The target is an FAD-binding oxidoreductase from Colwelliaceae.

Target sequence: MIVICITLWFFNFSLFDRNTLTPFISDGCSMFPDGTIKQKELWLNCCIQHDYEYWQGGTYQQKVASDQALKICVTDVGQPEIAALMMTGVSVGGTAYLPTKFRWGYGWPYPRLYGALSIEEQKKVKALQPLTLNNAID

Starting minibinder sequence: QRRERLKGMSAEQLSDEIYFLMEQLLATTDPARKKRLIDEAKDAIKALADHPDAGPAMIRKRTGFHEIVVEKVQ

Every structure and every change in binding described here is computed rather than measured.

## Candidate 1: Leu26 and Leu48

We begin by swapping binder Leu26 to Arg and Leu48 to Ala. Relative to the starting design, our first reference, these swaps make the predicted interaction weaker. Leu26, on helix 2, rests against target Thr36, Trp43 and Ile82, while Leu48, on helix 3, meets target Met31. The variant cannot be placed reliably. A long, charged side chain may suit the first patch poorly, or alanine may be too short for the second. We keep both leucines.

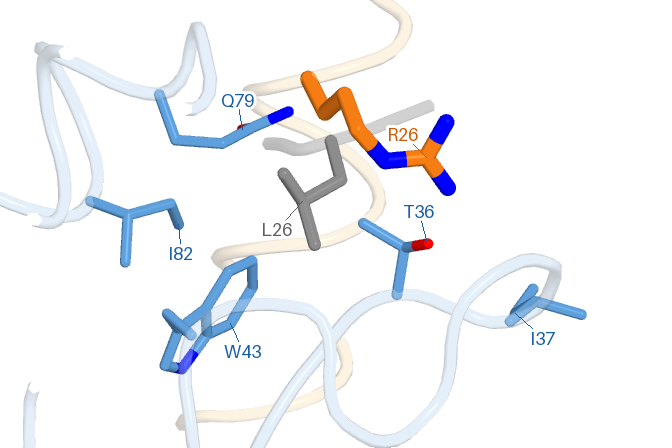
Binder Leu26 to Arg near target Thr36, Trp43 and Ile82, with the old side chain gray, the new one orange and target residues blue. In every panel, a dashed line is a polar contact in that particular model; a bond that most other predictions lack is treated as absent in the text.

## Candidate 2: Ile38

With binder Ile38 to Met applied, predicted binding is enhanced. On helix 3, the isoleucine lies against target Glu81; methionine keeps that contact and also reaches target Leu85. The pose shifts, bringing binder Met58 onto target Met31. A flexible, nonpolar chain plausibly follows this surface better than a branched one. This becomes the reference.

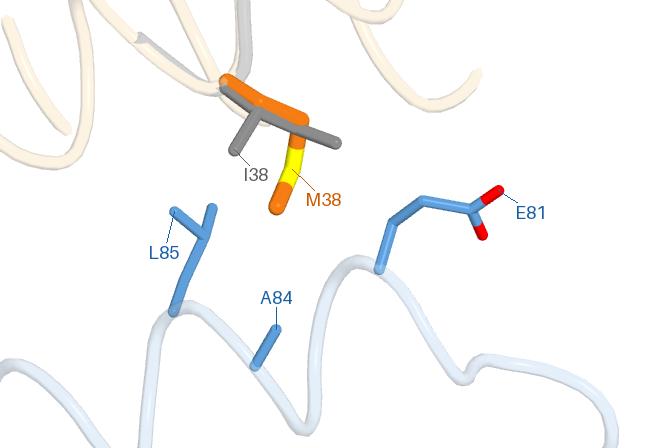
Binder Ile38 to Met beside target Glu81, Ala84 and Leu85.

## Candidate 3: Met38, Ile45 and Ile59

Now take binder Met38 to Arg, Ile45 to His and Ile59 to Leu. This variant is predicted to associate far less readily than the reference. Beforehand, Met38 covers target Glu81 and Leu85, Ile45 sits among target Met31, Phe32, Leu85 and Thr88, and Ile59 touches target Lys101. No dependable pose emerges afterward. Polar groups on a largely hydrophobic surface are a likely cost, though we cannot separate the swaps. The reference stands.

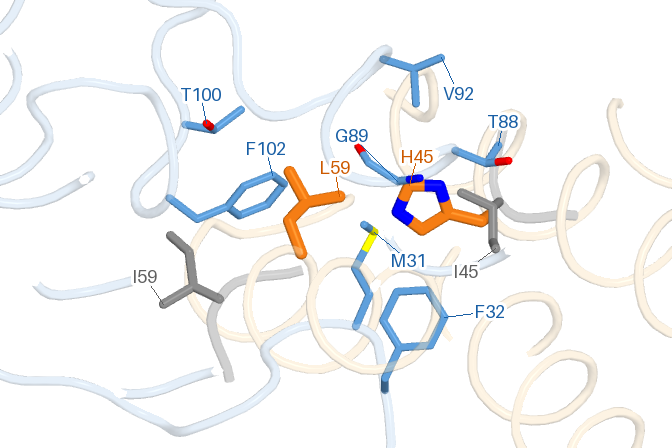
Binder Ile45 to His and Ile59 to Leu, overlaid on the reference pose, with target Met31, Phe32, Thr88 and Phe102.

## Candidate 4: Ile45, Ile59 and Lys61

In the presence of binder Ile45 to Leu, Ile59 to His and Lys61 to Tyr, modelled binding appears greatly diminished. The same isoleucines are involved, along with Lys61, which only grazes target Cys29, Ser30 and Phe32. The new arrangement is uncertain. Leucine preserves hydrophobicity, so shape may matter at position 45, but either swap on helix 4 could be responsible. We carry none forward.

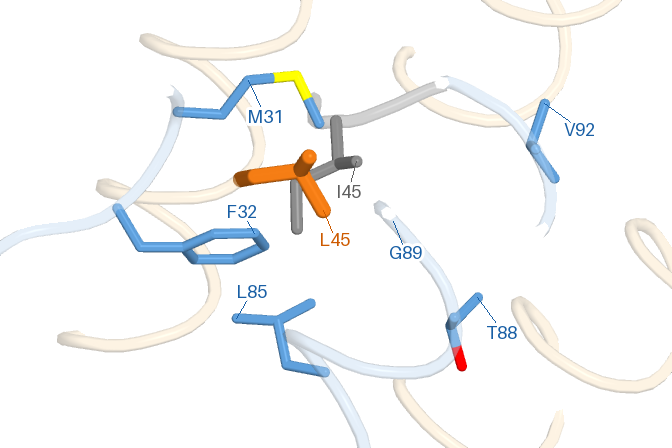
Binder Ile45 to Leu among target Met31, Phe32, Leu85 and Thr88.

## Candidate 5: Ile18, Lys34 and Glu67

With binder Ile18 to Gln, Lys34 to Tyr and Glu67 to Gln, predicted binding worsens sharply. In the reference, Ile18 brushes target Met31, Glu67 brushes target Ile137 and Asp138, and Lys34 forms a salt bridge with target Glu81. Tyrosine cannot supply that positive charge, which is one possible explanation, although we have no trustworthy pose to inspect. The reference is unchanged.

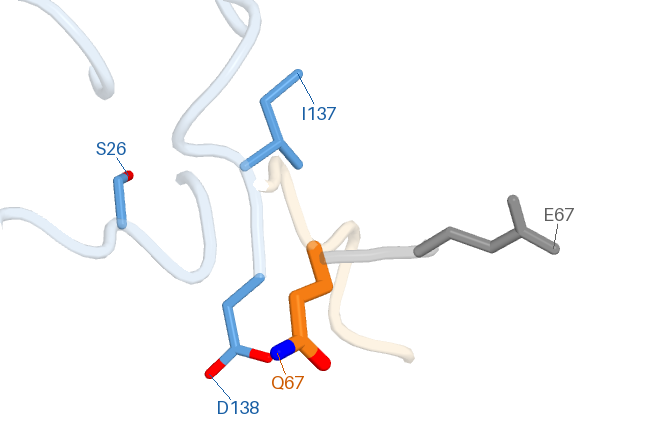
Binder Glu67 to Gln, overlaid on the reference pose, near target Ser26, Ile137 and Asp138.

## Candidate 6: Leu26

As a variant of the reference, binder Leu26 to Thr is predicted to bind about equally well. Threonine meets the same target residues, Thr36, Trp43 and Ile82, suggesting that a small, partly polar side chain is tolerated. As the pose adjusts, binder Ile18 gains target Phe32, while binder Met58 leaves target Met31 and Phe102. We stay with leucine.

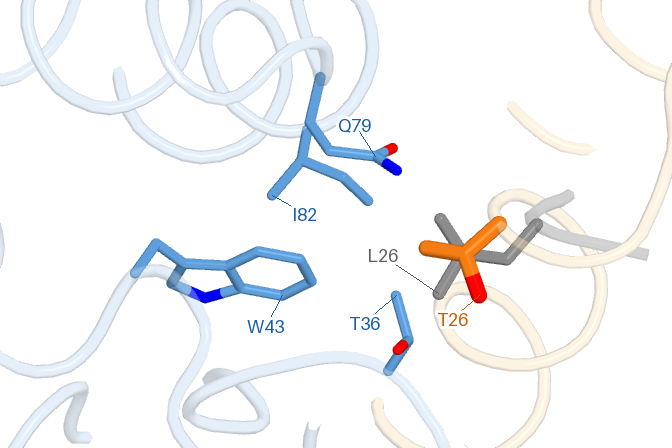
Binder Leu26 to Thr beside target Thr36, Trp43, Gln79 and Ile82.

## Candidate 7: Met22, Arg60 and Lys61

Relative to the reference, binder Met22 to Phe, Arg60 to Lys and Lys61 to Ser make the computed interaction weaker. Met22, on helix 2, nestles against target Phe32, Pro33 and Ile82; the other two make little steady contact. A rigid ring may be too bulky at position 22, but the variant's placement is too uncertain to tell. We set it aside.

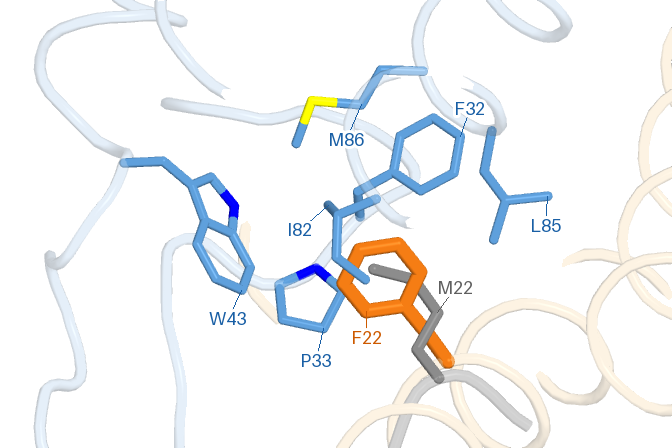
Binder Met22 to Phe among target Phe32, Pro33, Ile82 and Leu85.

## Candidate 8: Met22 and Val73

With binder Met22 to Ile and Val73 to Met applied, we expect enhanced binding. In a shifted pose, Ile22 retains target Phe32 and Pro33 but gives up Ile82. Position 73, on helix 5, has no lasting target contact either way. A compact hydrophobe may fit position 22 better, though the contacts alone do not explain the gain. Both swaps enter the reference.

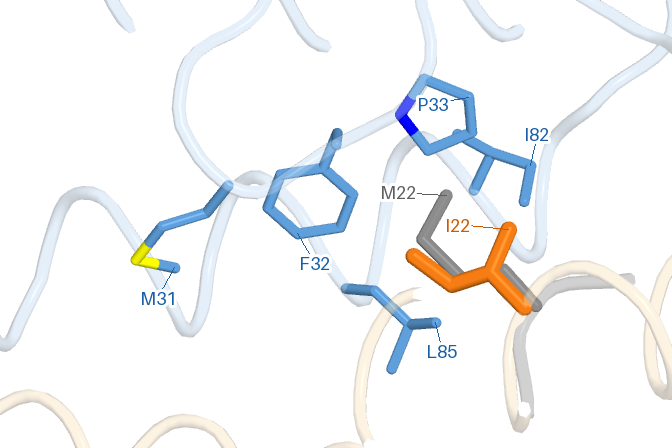
Binder Met22 to Ile near target Phe32, Pro33 and Ile82.

## Candidate 9: Ser15, Gly55 and Lys72

Next come binder Ser15 to Phe, Gly55 to Glu and Lys72 to Arg. This variant is predicted to associate more readily than the reference. Where serine has no steady partner, Phe15 on helix 2 spreads across target Met31, Phe32 and Pro33, plausibly burying nonpolar surface. Glu55, in a loop, just reaches target Lys101, and position 72 stays out of steady contact.

The binder also moves: its Tyr19 meets target Thr36, its Ile22 meets target Ile82, and its Glu23 hydrogen-bonds to the backbone of target Ile37, while its Leu26 leaves target Trp43. We adopt all three swaps.

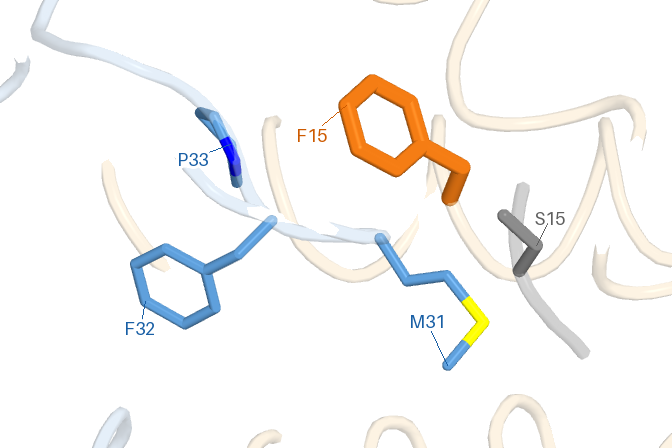
Binder Ser15 to Phe beside target Met31, Phe32 and Pro33.

## Candidate 10: Ala27, Arg62 and His66

In the presence of binder Ala27 to Gly, Arg62 to Lys and His66 to Tyr, predicted binding is greatly diminished. Unlike the arginine, Lys62 engages the target, through a salt bridge to Asp34 and a hydrogen bond to the Cys29 backbone. Tyr66 keeps histidine's contact with target Lys40 and adds a hydrogen bond to its backbone.

But the pose shifts, pulling binder Phe15 off target Phe32 and Pro33, and binder Tyr19 off target Thr36. Those losses may outweigh the polar gains. Position 27 has no steady partner, although glycine could loosen helix 2. We retain the reference.

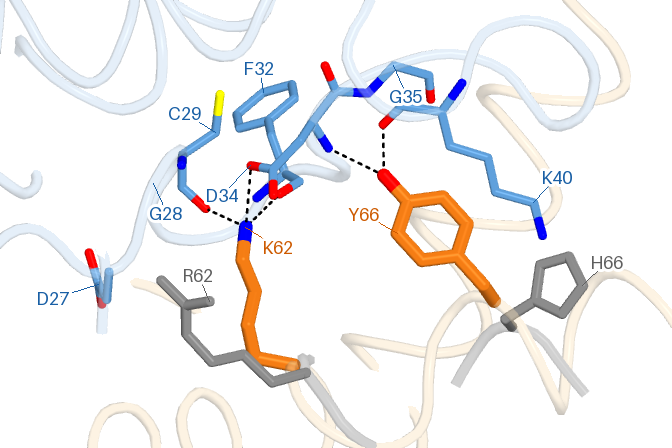
Binder Arg62 to Lys and His66 to Tyr near target Cys29, Asp34 and Lys40, with the old binder overlaid on the new pose.

## Candidate 11: Lys7, Ala27 and His66

With binder Lys7 to Ala, Ala27 to Gly and His66 to Tyr, modelled binding worsens greatly. Of the original residues, only His66 steadily touches the target, at Lys40, and the variant finds no convincing pose. Suspicion falls on the two swaps shared with the previous candidate, but neither is isolated. Nothing is carried forward.

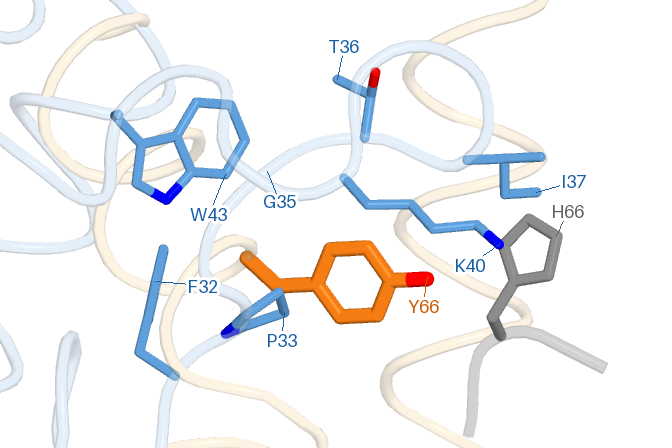
Binder His66 to Tyr, overlaid on the reference pose, near target Thr36, Ile37 and Lys40.

## Candidate 12: Ala54, Phe65 and Val70

The variant with binder Ala54 to Asn, Phe65 to Tyr and Val70 to Ala is predicted to be a stronger binder than the reference. In the loop, Asn54 settles against target Met31, which alanine only skims. On helix 5, position 65 still lacks a steady partner, and Ala70 preserves valine's contact with target Ile37. Binder Pro56 gains target Met31, and binder Lys61 gains target Asp138. Closer seating of the loop and helix 4 may explain the result. This is our new reference.

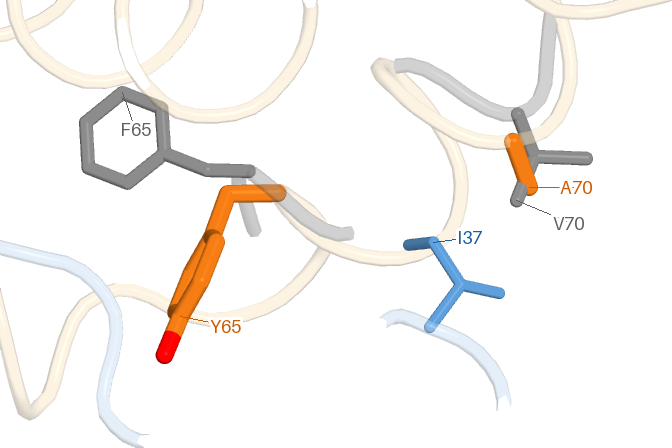
Binder Val70 to Ala and Phe65 to Tyr, with target Ile37.

## Candidate 13: Leu26, Ala57 and His66

Relative to the reference, binder Leu26 to Trp, Ala57 to Tyr and His66 to Phe make the predicted interaction far weaker. Leu26 touches target Gln79 and Ile82, whereas tryptophan spans target Thr36, Leu42, Trp43, Gly78 and Gln79. Phe66 extends beyond target Lys40 to Gly35, Thr36 and Ile37, and position 57 remains peripheral.

Despite further gains elsewhere, the shifted binder loses Phe15's whole patch on the target. The larger side chains may tip it away from that site. We keep the reference.

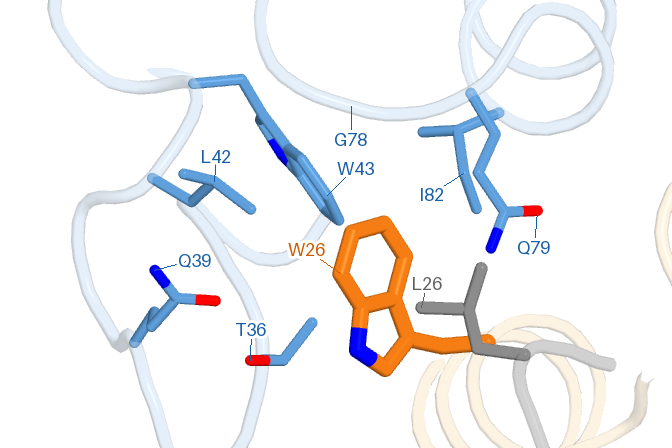
Binder Leu26 to Trp among target Thr36, Leu42, Trp43 and Gln79.

## Candidate 14: Phe15

With binder Phe15 to Ile applied alone, binding is expected to be greatly reduced. Isoleucine holds none of the ring's contacts with target Met31, Phe32 and Pro33. Binder Tyr19 moves onto target Met31 and Phe32, abandoning target Thr36 and Ile37 and its backbone hydrogen bond. Hydrophobicity alone seems insufficient here; the ring's reach and flat face probably matter. Phe15 stays.

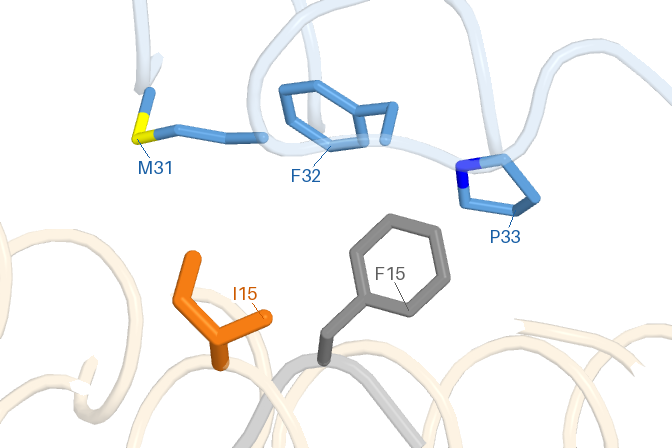
Binder Phe15 to Ile beside target Met31, Phe32 and Pro33.

## Candidate 15: Lys46 and His66

In the presence of binder Lys46 to Arg and His66 to Tyr, computed binding appears diminished. Both positions keep their target partners, Thr88 and Lys40 respectively. On helix 4, however, binder Arg60 loses target Asp27 and Asp34, while binder Lys61 leaves target Asp138 to take them up. That rearrangement may be unfavorable, though we cannot assign it to either swap. The reference remains.

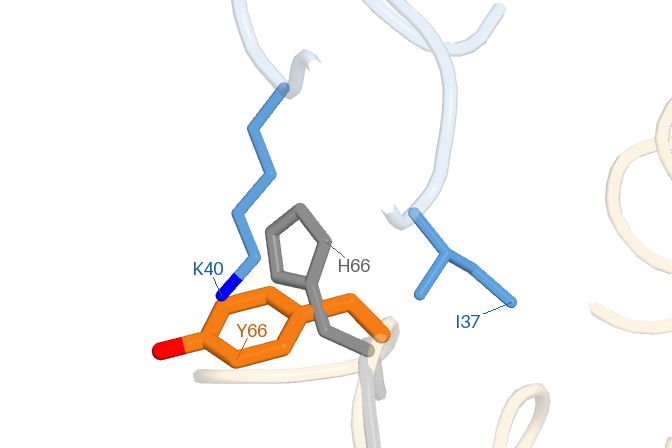
Binder His66 to Tyr near target Ile37 and Lys40.

## Candidate 16: Ala41, Lys61 and His66

With binder Ala41 to Trp, Lys61 to Arg and His66 to Arg, predicted binding worsens sharply. Ala41 lies against target Leu85, Lys61 forms a salt bridge with target Asp138, and His66 meets target Lys40. Tryptophan might crowd the interface, and Arg66 might repel the target lysine, but no reliable pose confirms either idea. We decline these swaps.

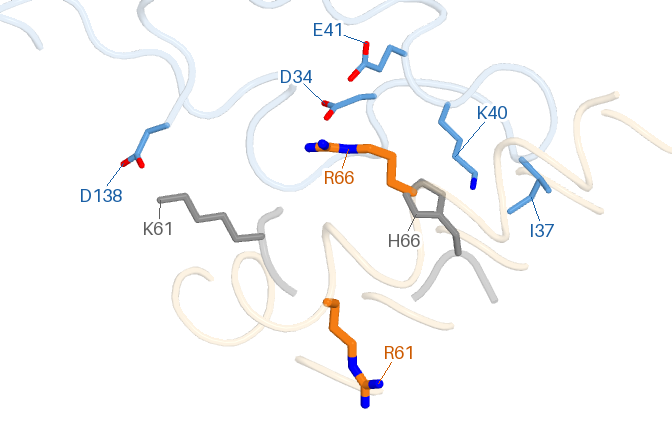
Binder His66 to Arg and Lys61 to Arg, overlaid on the reference pose, near target Asp34, Lys40 and Asp138.

## What this target wants

The best design overall is candidate 12, with a confidently modelled interface and far stronger predicted binding than the start.

Final sequence: QRRERLKGMSAEQLFDEIYFLIEQLLATTDPARKKRLMDEAKDAIKALADHPDNEPAMIRKRTGYHEIVAERMQ

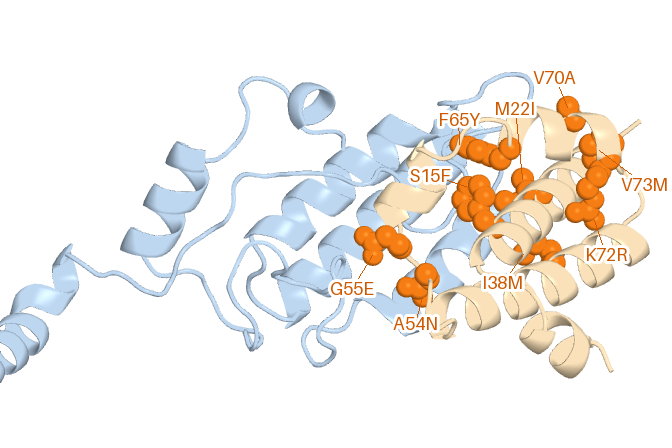
The final complex, with the target pale blue, the binder pale orange and side chains that differ from the start as orange spheres.

The predictions favor nonpolar cover from binder helices 2 and 3 over target Met31, Phe32, Pro33, Ile82 and Leu85. Single swaps give the clearest support for an aromatic ring at binder position 15 and a flexible methionine at 38, and show that leucine or threonine can serve at 26. Combined swaps suggest isoleucine at 22 and 45, and something small at 41.

Around that core, the favored design hydrogen-bonds its Tyr19 and Glu23 to the target backbone at Thr36 and Ile37. Its Lys34, Glu55, Arg60 and Lys61 pair with the opposite charges of target Glu81, Lys101, Asp34 and Asp138, respectively.

The predictions disfavor polar replacements in the core, bulky residues at binder positions 22, 26 and 41, glycine at 27, and the tested replacements of His66, though all of that evidence comes from combined swaps. They also favor keeping binder Phe15 seated on its hydrophobic patch over gaining extra contacts elsewhere.